A binder for this site had to satisfy two kinds of chemistry at once. Exposed aromatic and aliphatic side chains, which are best shielded from water, lay among histidines, acids and backbone groups that need polar partners if they are covered. The target was a glycosyl transferase family 28 C-terminal domain-containing protein from Cyanophyceae, and the binder was a helical miniprotein of 64 residues.

Target sequence: MITVTLGTIPFAFNRAIDWLERLLSAGVISESVFVQHGTTDVSILAKYSFVTTTPIVETSFLMKTIGESRLIVSHAGQGLTRGLAAQGACFILVPRLSRYNEHIDDHQLWFARGVEKLGITHCTSLDNFEQAVKCPPPSFKGQIFDEPRLAEHLMQIYPR

Starting binder: SNMSRFELMSILDDLLEEYGEKITAEEAKDLVKKVKDIWEQGDEEKTEEAIEEVERILKEKMNQ

The two are predicted to dock like this:
Amino acid sequence: MITVTLGTIPFAFNRAIDWLERLLSAGVISESVFVQHGTTDVSILAKYSFVTTTPIVETSFLMKTIGESRLIVSHAGQGLTRGLAAQGACFILVPRLSRYNEHIDDHQLWFARGVEKLGITHCTSLDNFEQAVKCPPPSFKGQIFDEPRLAEHLMQIYPR
Amino acid sequence: SNMSRFELMSILDDLLEEYGEKITAEEAKDLVKKVKDIWEQGDEEKTEEAIEEVERILKEKMNQ
């Protein structure tokens, strides 16, 4: 099973759903998919009977579902990414980008780039996303920096 | 001990993730902008008060 989680922030992440649909329609993904999608419209996924969509779930249910998944596709939320890493999940990040109105600024991209050196994969193009789904990175288990240590690391990469 | 931009956005993201399900993207942008404007003035106490106000507003929306 693949789990896709977009968080619950009130910004639509249509690009992630479009990418997922592209891989479903191409037969790249042919297994059960669970999608936690917040406020993002997922109506394009309704034609796939093996895809289950839910706007929001309890944290305990999400963590259990993540434990049952061979791959997690997650937006680059810092809290959820820490949870994935602590659980030793196999995951890829798709950072929200401000140019597509997916968030106020590019801090998810900055975060994803900041943790890349730890071995955490992120995707900013459909081609990279498809390759990462076809050939997932190894599971990652580790501690992502505590606040404010993460902020110090990002400041070294992206100074004010 | 000034709060960095990354720390600020991490705190605001966590608030929006936890409490933001009942607000629109426009409301979220407005709330974040108000806090960022205060933060840019360099007053850490006023920034913390602004963050607490955002949390209060979001919690009120959730209870409606």
């Amino acid at each position: 099973m693949i789990t896709v989680t977009l968080g619950t922030i009130p910004f639509a992440f249509n690009r992630a759903i479009d990418w997922l649909e592209r891989l479903l329609s191409a037969g790249v993904i042919s297994e059960s998919v669970f999608v936690q999608h917040g406020t993002t419209d997922v109506s394009i996924l309704a034609k796939y009977s093996f895809v289950t969509t839910t706007p929001i779930v309890e944290t305990s249910f999400l963590m259990k579902t993540i434990g049952e998944s061979r791959l997690i596709v997650s937006h680059a939320g810092q809290g959820l990414t820490r949870g994935l890493a602590a659980q030793g999940a196999c995951f890829i990040l798709v950072p929200r980008l401000s140019r597509y109105n997916e968030h106020i600024d590019d801090h998810q991209l900055w975060f994803a780039r900041g943790v890349e050196k730890l071995g955490i994969t992120h995707c900013t193009s459909l081609d990279n996303f498809e390759q990462a789904v076809k050939c997932p990175p190894p599971s990652f288990k580790g501690q992502i920096f505590d606040e404010p240590r993460l902020a110090e690391h990002l400041m070294q990469i992206y100074p004010r | 001990s000034n709060m960095s931009r990354f720390e600020l956005m991490s705190i605001l993201d966590d608030l929006l993730e936890e409490y933001g399900e009942k607000i629109t993207a426009e409301e979220a942008k407005d709330l974040v902008k108000k806090v960022k404007d205060i933060w840019e003035q360099g007053d850490e106490e006023k920034t913390e008060e602004a963050i607490e106000e955002v949390e209060r507003i979001l919690k009120e929306k959730m209870n409606q």

The binder's first helix and the loop before it lay across the target's His103, His107, Trp110 and the stretch from Glu147 to Tyr158, reaching as far as Thr8, Ile9 and Pro10. Its second helix met the target's Phe11, Ile104 and Asp105. Binding was never measured, and every structure and outcome here came from a structure prediction model. Each round edited the best binder so far, called the baseline, and was compared with it.

The first round made the edit Glu17His in helix 1. The glutamate had formed hydrogen bonds with the target's Thr8, involving the backbone of each residue, and had rested against Ile9. Predicted binding was much weaker. The model could not place the variant reliably, so there were no new contacts to read. A largely neutral ring may have been a poor substitute for a flexible acid beside this target loop.

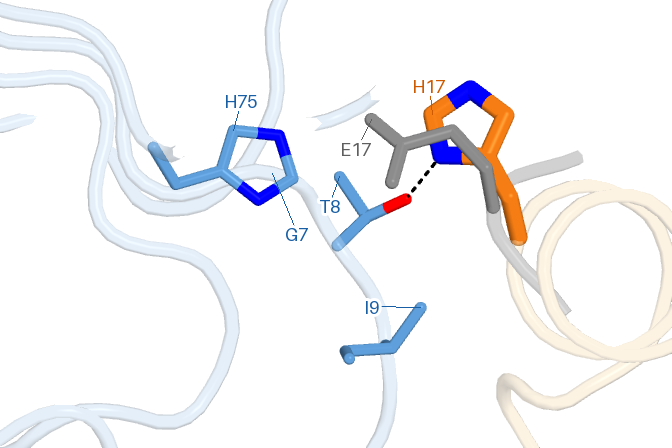
Glu17His near Thr8 and Ile9, with the old side chain in gray, the new one in orange and the target's residues in blue. Each close-up shows one of several predicted models, with close polar atoms joined by dashes; a bond that most other predictions lack is treated as absent in the text.

Glu17Leu put a hydrocarbon at the same position, again in place of the glutamate that met the target's Thr8 and Ile9. By the model, this variant was far less likely to bind, and its position on the target was uncertain. Leucine could in principle have suited Ile9, but its side chain cannot form hydrogen bonds, which suggested that polar character mattered here.

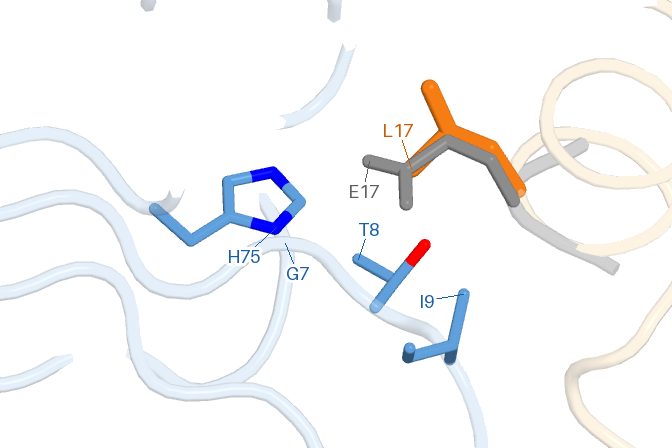
Glu17Leu beside the target's Gly7, Thr8, Ile9 and His75.

Near the start of helix 1, Arg5Phe replaced an arginine that had leaned on the target's Trp110. Predicted affinity was higher, and the variant became the baseline. The phenylalanine touched both Trp110 and His107, while the binder's Lys29 gained a hydrogen bond to the target's Asn101. A neutral ring probably fitted between these aromatic neighbours better than a long, charged chain.

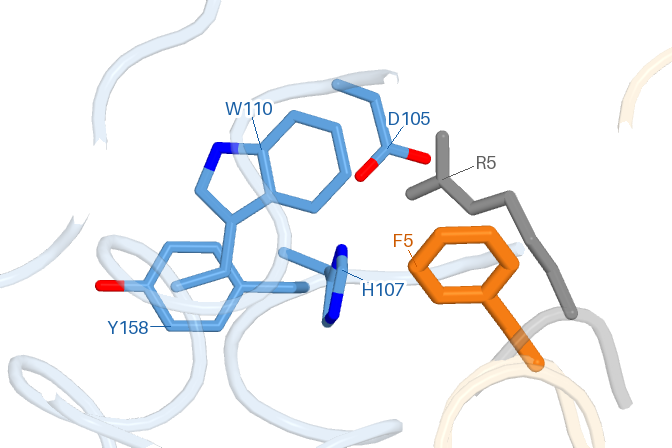
Arg5Phe among the target's Asp105, His107, Trp110 and Tyr158.

Val32Ile added one carbon to a helix 2 residue that had been in contact with the target's Ile104. The result was superior by the score and was carried forward. Isoleucine kept Ile104 and also reached the target's Phe11. It likely filled a little space between two hydrophobic residues while preserving valine's branched shape.

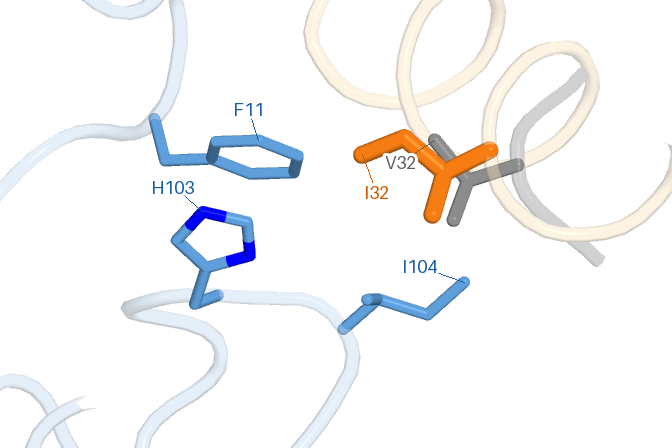
Val32Ile with the target's Phe11, His103 and Ile104.

The next round combined Phe5Tyr + Met9Gln. Phe5 had lain against the target's His107 and Trp110, and Met9 against His107. Predicted binding was weaker, so neither edit was kept. Tyr5 formed a hydrogen bond to the target's Asp105 and retained Trp110 but left His107, which Gln9 still touched. The binder's Lys36 lost its salt bridge to Asp105, and its Leu16 lost the target's Ile9. The new hydrogen bond may have come at the expense of better interactions, although the two edits could not be judged separately.

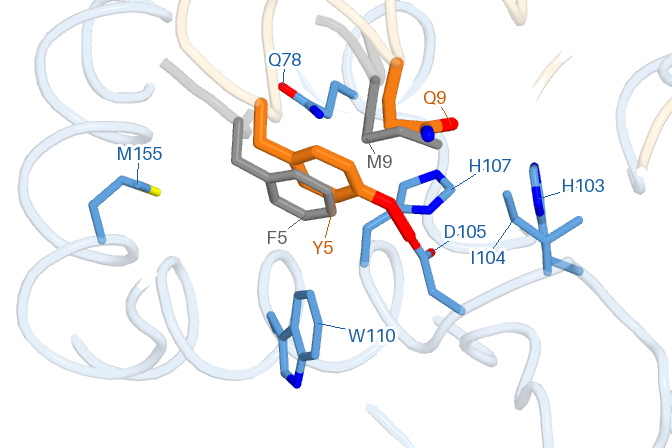
Phe5Tyr + Met9Gln near the target's Asp105, His107 and Trp110.

Ser4Glu altered the loop before helix 1, where the serine had touched the target's Met155. This binder was less likely to bind, by the model, and was set aside. The glutamate gave up Met155 and only grazed the target's Arg149. A charged group was plausibly a poor neighbour for methionine, and no salt bridge formed to compensate.

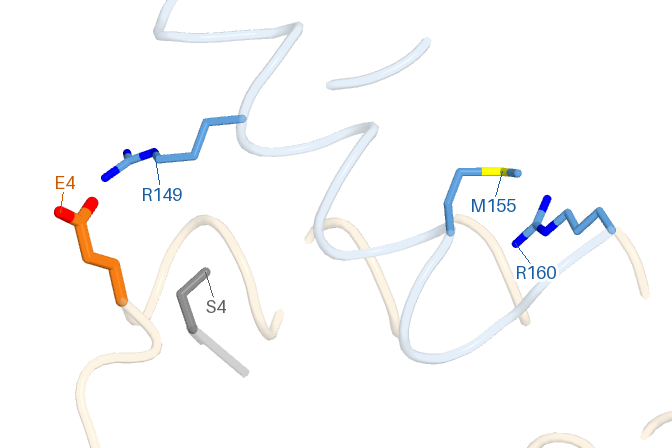
Ser4Glu with the target's Arg149, Met155 and Arg160.

Glu17Pro + Ala25Phe changed two helices together. In this baseline, Glu17 had a backbone hydrogen bond to the target's Thr8 and contact with Ile9, while Ala25 sat against the target's Phe11. Predicted affinity was far lower, and no dependable arrangement of the complex emerged. Proline tends to disrupt a helix, and phenylalanine needs much more room than alanine, so either could have been responsible.

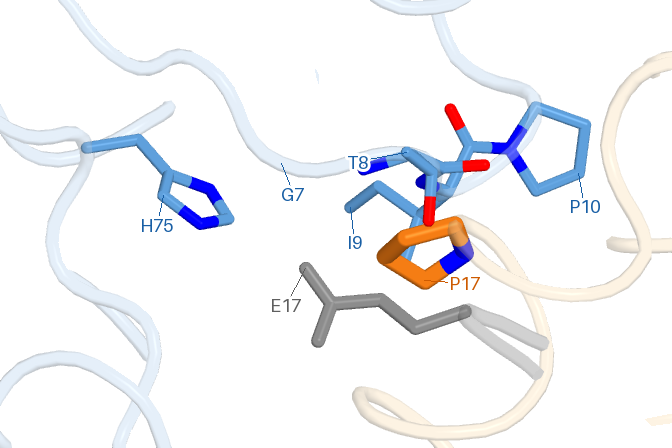
Glu17Pro near the target's Thr8, Ile9 and Pro10, with the variant laid onto the earlier design's pose.

In Leu16Ser + Ala25Pro, the leucine being replaced had covered the target's Ile9 and Pro10, and the alanine had met Phe11. The pair was greatly inferior by the score. Ser16 and Pro25 each touched only Pro10 on the target, and the binder's Glu17 lost Ile9 as well. Uncovering the target's hydrophobic loop was a likely cause, though the share of each edit remained unknown.

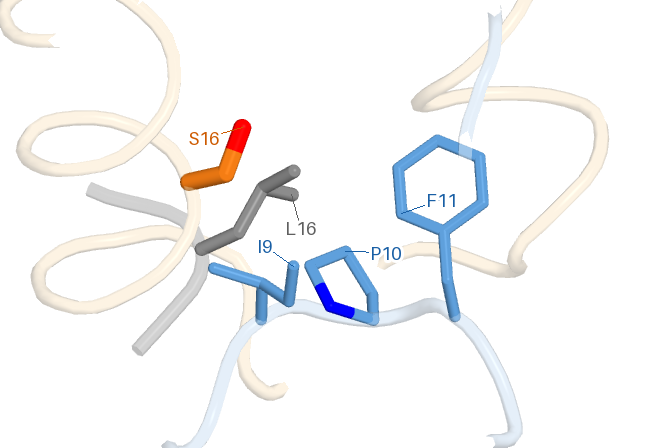
Leu16Ser beside the target's Ile9, Pro10 and Phe11.

Glu17Asp shortened the acid that met the target's Thr8 and Ile9 while keeping its charge. Predicted binding was weaker, and glutamate stayed. Aspartate preserved the existing contacts and added hydrogen bonds to Thr8, so the contacts did not explain the loss. Its lower tendency to form a helix may have contributed. The drop was milder than with histidine or leucine, consistent with a preference for an acid here.

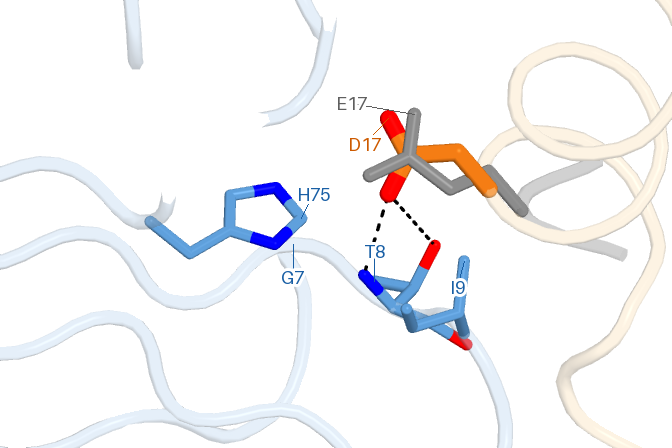
Glu17Asp with the target's Gly7, Thr8, Ile9 and His75.

Ala28Glu exchanged a methyl group in helix 2, which had rested on the target's Phe11, for a longer, charged chain. The model judged the variant much less likely to bind and found no trustworthy placement for it. A carboxylate pressed against a phenyl ring would probably have been both crowded and cut off from water.

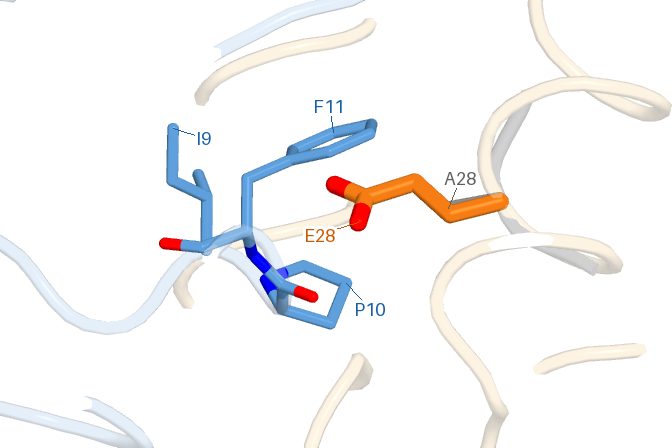
Ala28Glu near the target's Ile9, Pro10 and Phe11, with the variant laid onto the earlier design's pose.

Ser10Asp brought an acid to the middle of helix 1, where the serine now lay against the target's Gln78. Predicted affinity was higher, making this the new baseline. Aspartate kept Gln78 and formed a salt bridge with the target's Arg82. The binder also shifted, and its Phe6 gained the target's Gln78 while leaving Leu154. The charge pair was a plausible source of the gain, though the repositioning may have helped too.

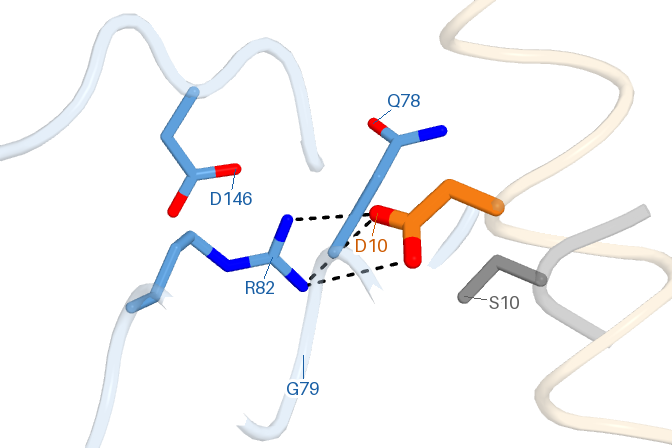
Ser10Asp with the target's Gln78, Gly79, Arg82 and Asp146.

Asp13Glu lengthened the helix 1 acid that had formed hydrogen bonds to the target's His103 and His107. It was inferior by the score and was dropped. Glutamate kept both bonds, pressed against the histidines and added a hydrogen bond to the target's Gln108. Nothing in those contacts accounted for the result, but a longer chain may have been cramped or paid more to hold still.

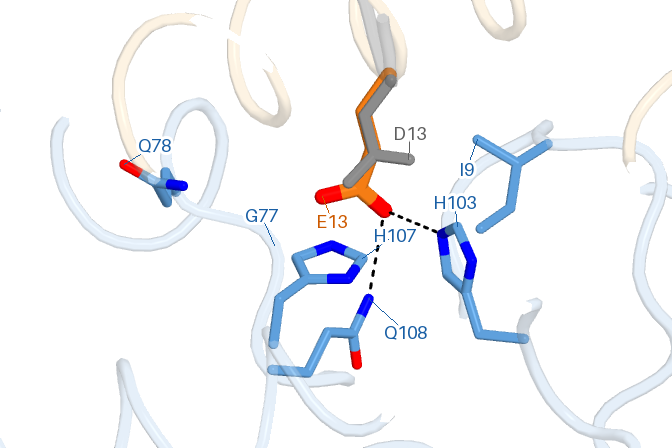
Asp13Glu among the target's His103, His107 and Gln108.

Glu52Ala was an edit in helix 3, at a residue with no lasting contact with the target. Predicted binding was about the same, and the baseline stood. Alanine made no steady contact either. Elsewhere, the binder's Ser4 picked up the target's Met155, and its Phe6 traded Gln78 for Leu154 and Tyr158, which suggested that these contacts could vary at little cost.

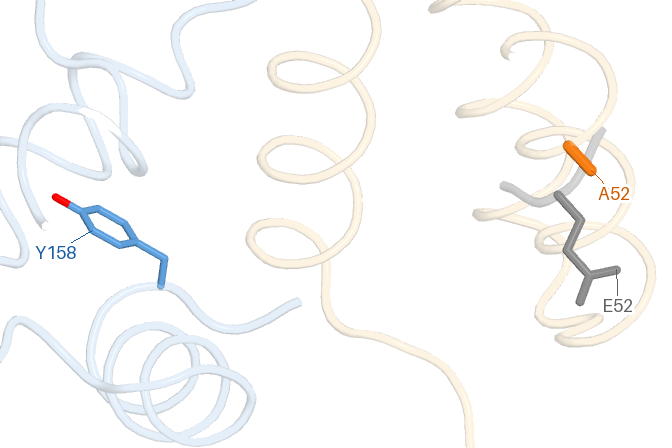
Glu52Ala shown with the target's Tyr158.

Glu55Phe placed a ring on the same helix, replacing another glutamate without a steady target partner. The variant was about as likely to bind, by the model, and was not adopted. The phenylalanine found no partner, and a hydrophobic group presumably offered little when it had no target surface to cover.

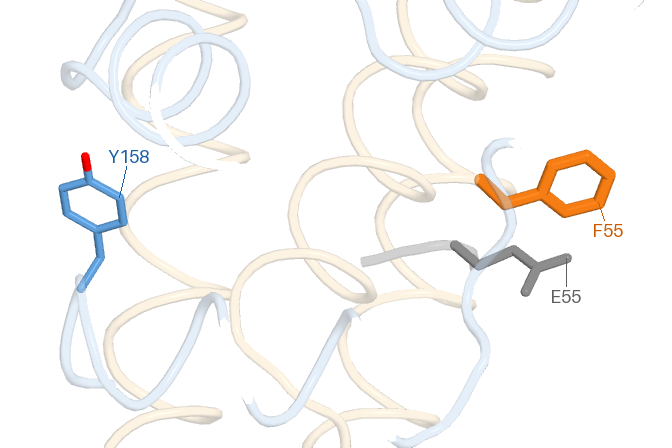
Glu55Phe shown with the target's Tyr158.

Phe5Arg restored the original residue in place of the ring that touched the target's His107 and Trp110. Predicted affinity was lower, so phenylalanine remained. Arginine kept Trp110, touched the target's Arg160 and formed hydrogen bonds to the backbone of Tyr158 and Arg160, but it lost His107. As the binder moved, its Ser4 gained the target's Met155, and its Phe6 exchanged Gln78 and Phe111 for Leu154 and Met155. The reversal supported the idea that a ring near His107 was worth more than these polar contacts.

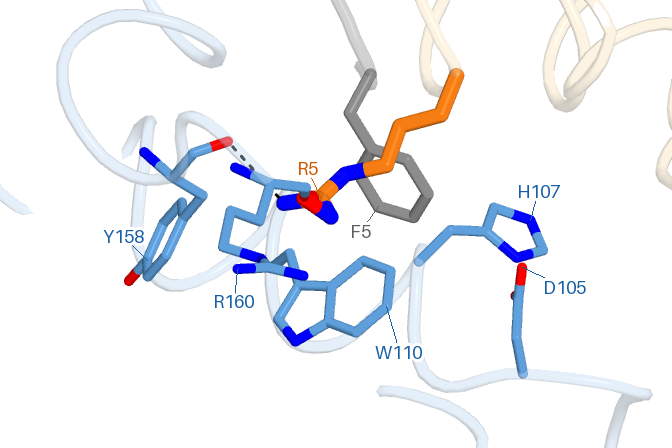
Phe5Arg with the target's His107, Trp110, Tyr158 and Arg160.

Asp13Asn + Ile32Val neutralised the acid bonded to the target's His103 and His107 and trimmed the residue touching Phe11 and Ile104. By the score, the pair was inferior and was discarded. Asn13 retained both hydrogen bonds, but Val32 no longer reached Phe11. The binder shifted, with its Asp10 leaving the target's Gln78 and its Leu16 leaving Pro10. Valine had already done less well than isoleucine, so this round could not establish whether the charge at position 13 mattered.

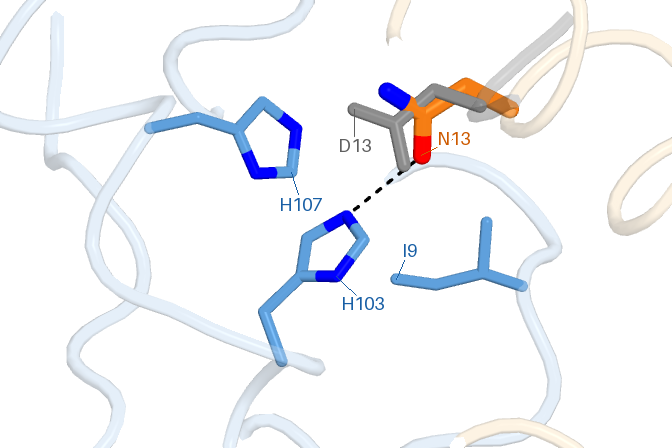
Asp13Asn beside the target's Ile9, His103 and His107.

Ser4Asn + Asp10Trp replaced a serine that by now had no steady contact and the aspartate that touched the target's Gln78 and paired with Arg82. Predicted binding was stronger, and both edits entered the baseline. Asn4 formed a hydrogen bond to the backbone of the target's Ala151 and touched that residue and Met155. Trp10 gave up the salt bridge but spread across the target's Gln78, Glu147, Leu150, Ala151 and Leu154. In the shifted complex, the binder's Phe5 left Trp110 and gained Asp105 and Tyr158, while its Phe6 left Gln78 and gained His107. Broad hydrophobic cover may have outweighed the lost charge pair, but neither edit was tested alone.

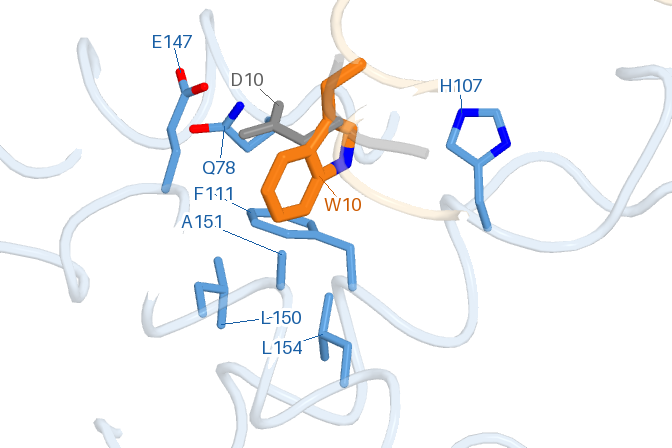
Asp10Trp among the target's Gln78, Glu147, Leu150, Ala151 and Leu154.

Phe6Trp enlarged a ring surrounded by the target's His107, Trp110, Ala151, Leu154, Met155 and Tyr158. Predicted affinity was much lower, and the edit was rejected. Tryptophan reached the target's Phe111 and Ile157 and formed a hydrogen bond to the backbone of Leu154, but it lost His107, Ala151 and Met155. The binder's Trp39 gained the target's Arg160, whereas its Asn4 lost Ala151 and its Phe5 lost Asp105. The larger ring probably could not sit where phenylalanine had, and so disturbed its neighbours.

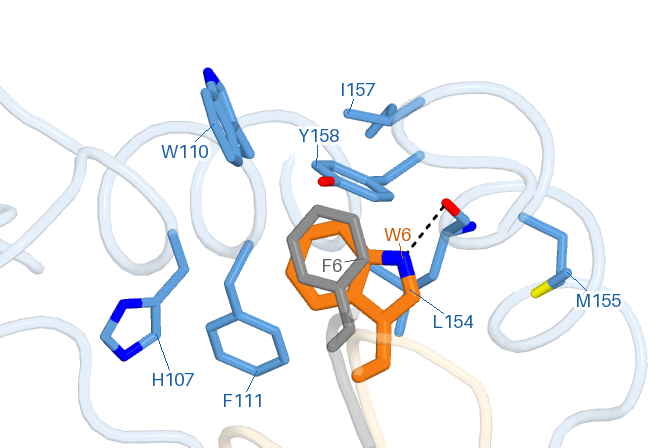
Phe6Trp among the target's His107, Trp110, Phe111, Leu154, Ile157 and Tyr158.

The best design overall came from the Ser4Asn + Asp10Trp round and differed from the start by Ser4Asn + Arg5Phe + Ser10Trp + Val32Ile. Its predicted binding was far stronger than that of the starting binder, and the model was confident of its interface.

Final binder: SNMNFFELMWILDDLLEEYGEKITAEEAKDLIKKVKDIWEQGDEEKTEEAIEEVERILKEKMNQ

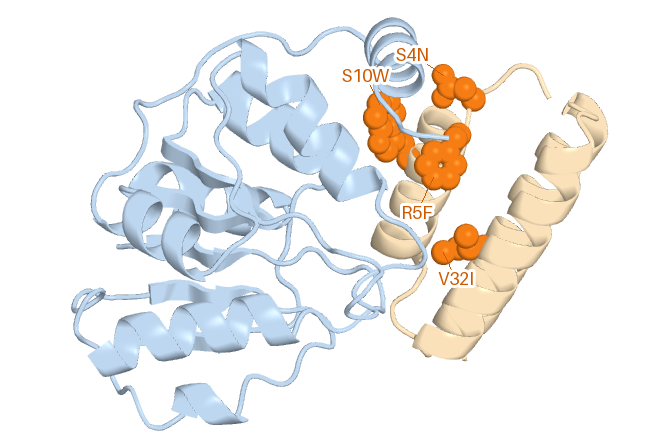
The whole final complex, with the target in pale blue, the binder in pale orange and the side chains that differ from the start as orange spheres.

The predictions favored a binder with an aromatic cluster on its first helix. Phenylalanine suited position 5, beside the target's His107, and position 6, between Trp110 and the helix bearing Ala151 to Met155. Tryptophan at 10 covered the target's Leu150 and Leu154 and was favored in combination with a neutral, polar asparagine at 4. Further along, the preferred residues were acids of particular lengths: aspartate at 13 for the target's His103 and His107, and glutamate at 17 for Thr8 and Ile9.

Around the target's Pro10, Phe11 and Ile104, the best design used closely fitted hydrocarbons, with leucine at 16, alanines at 25 and 28, and isoleucine at 32, although 16 and 25 were edited only in pairs. The predictions argued against glutamate at 4 or 28, arginine at 5, a larger ring at 6 and any of the replacements tried at 17, and the edits to helix 3 offered no gain. Extra hydrogen bonds often accompanied weaker predicted binding, so a side chain's fit appeared to be a better guide than the number of bonds it made.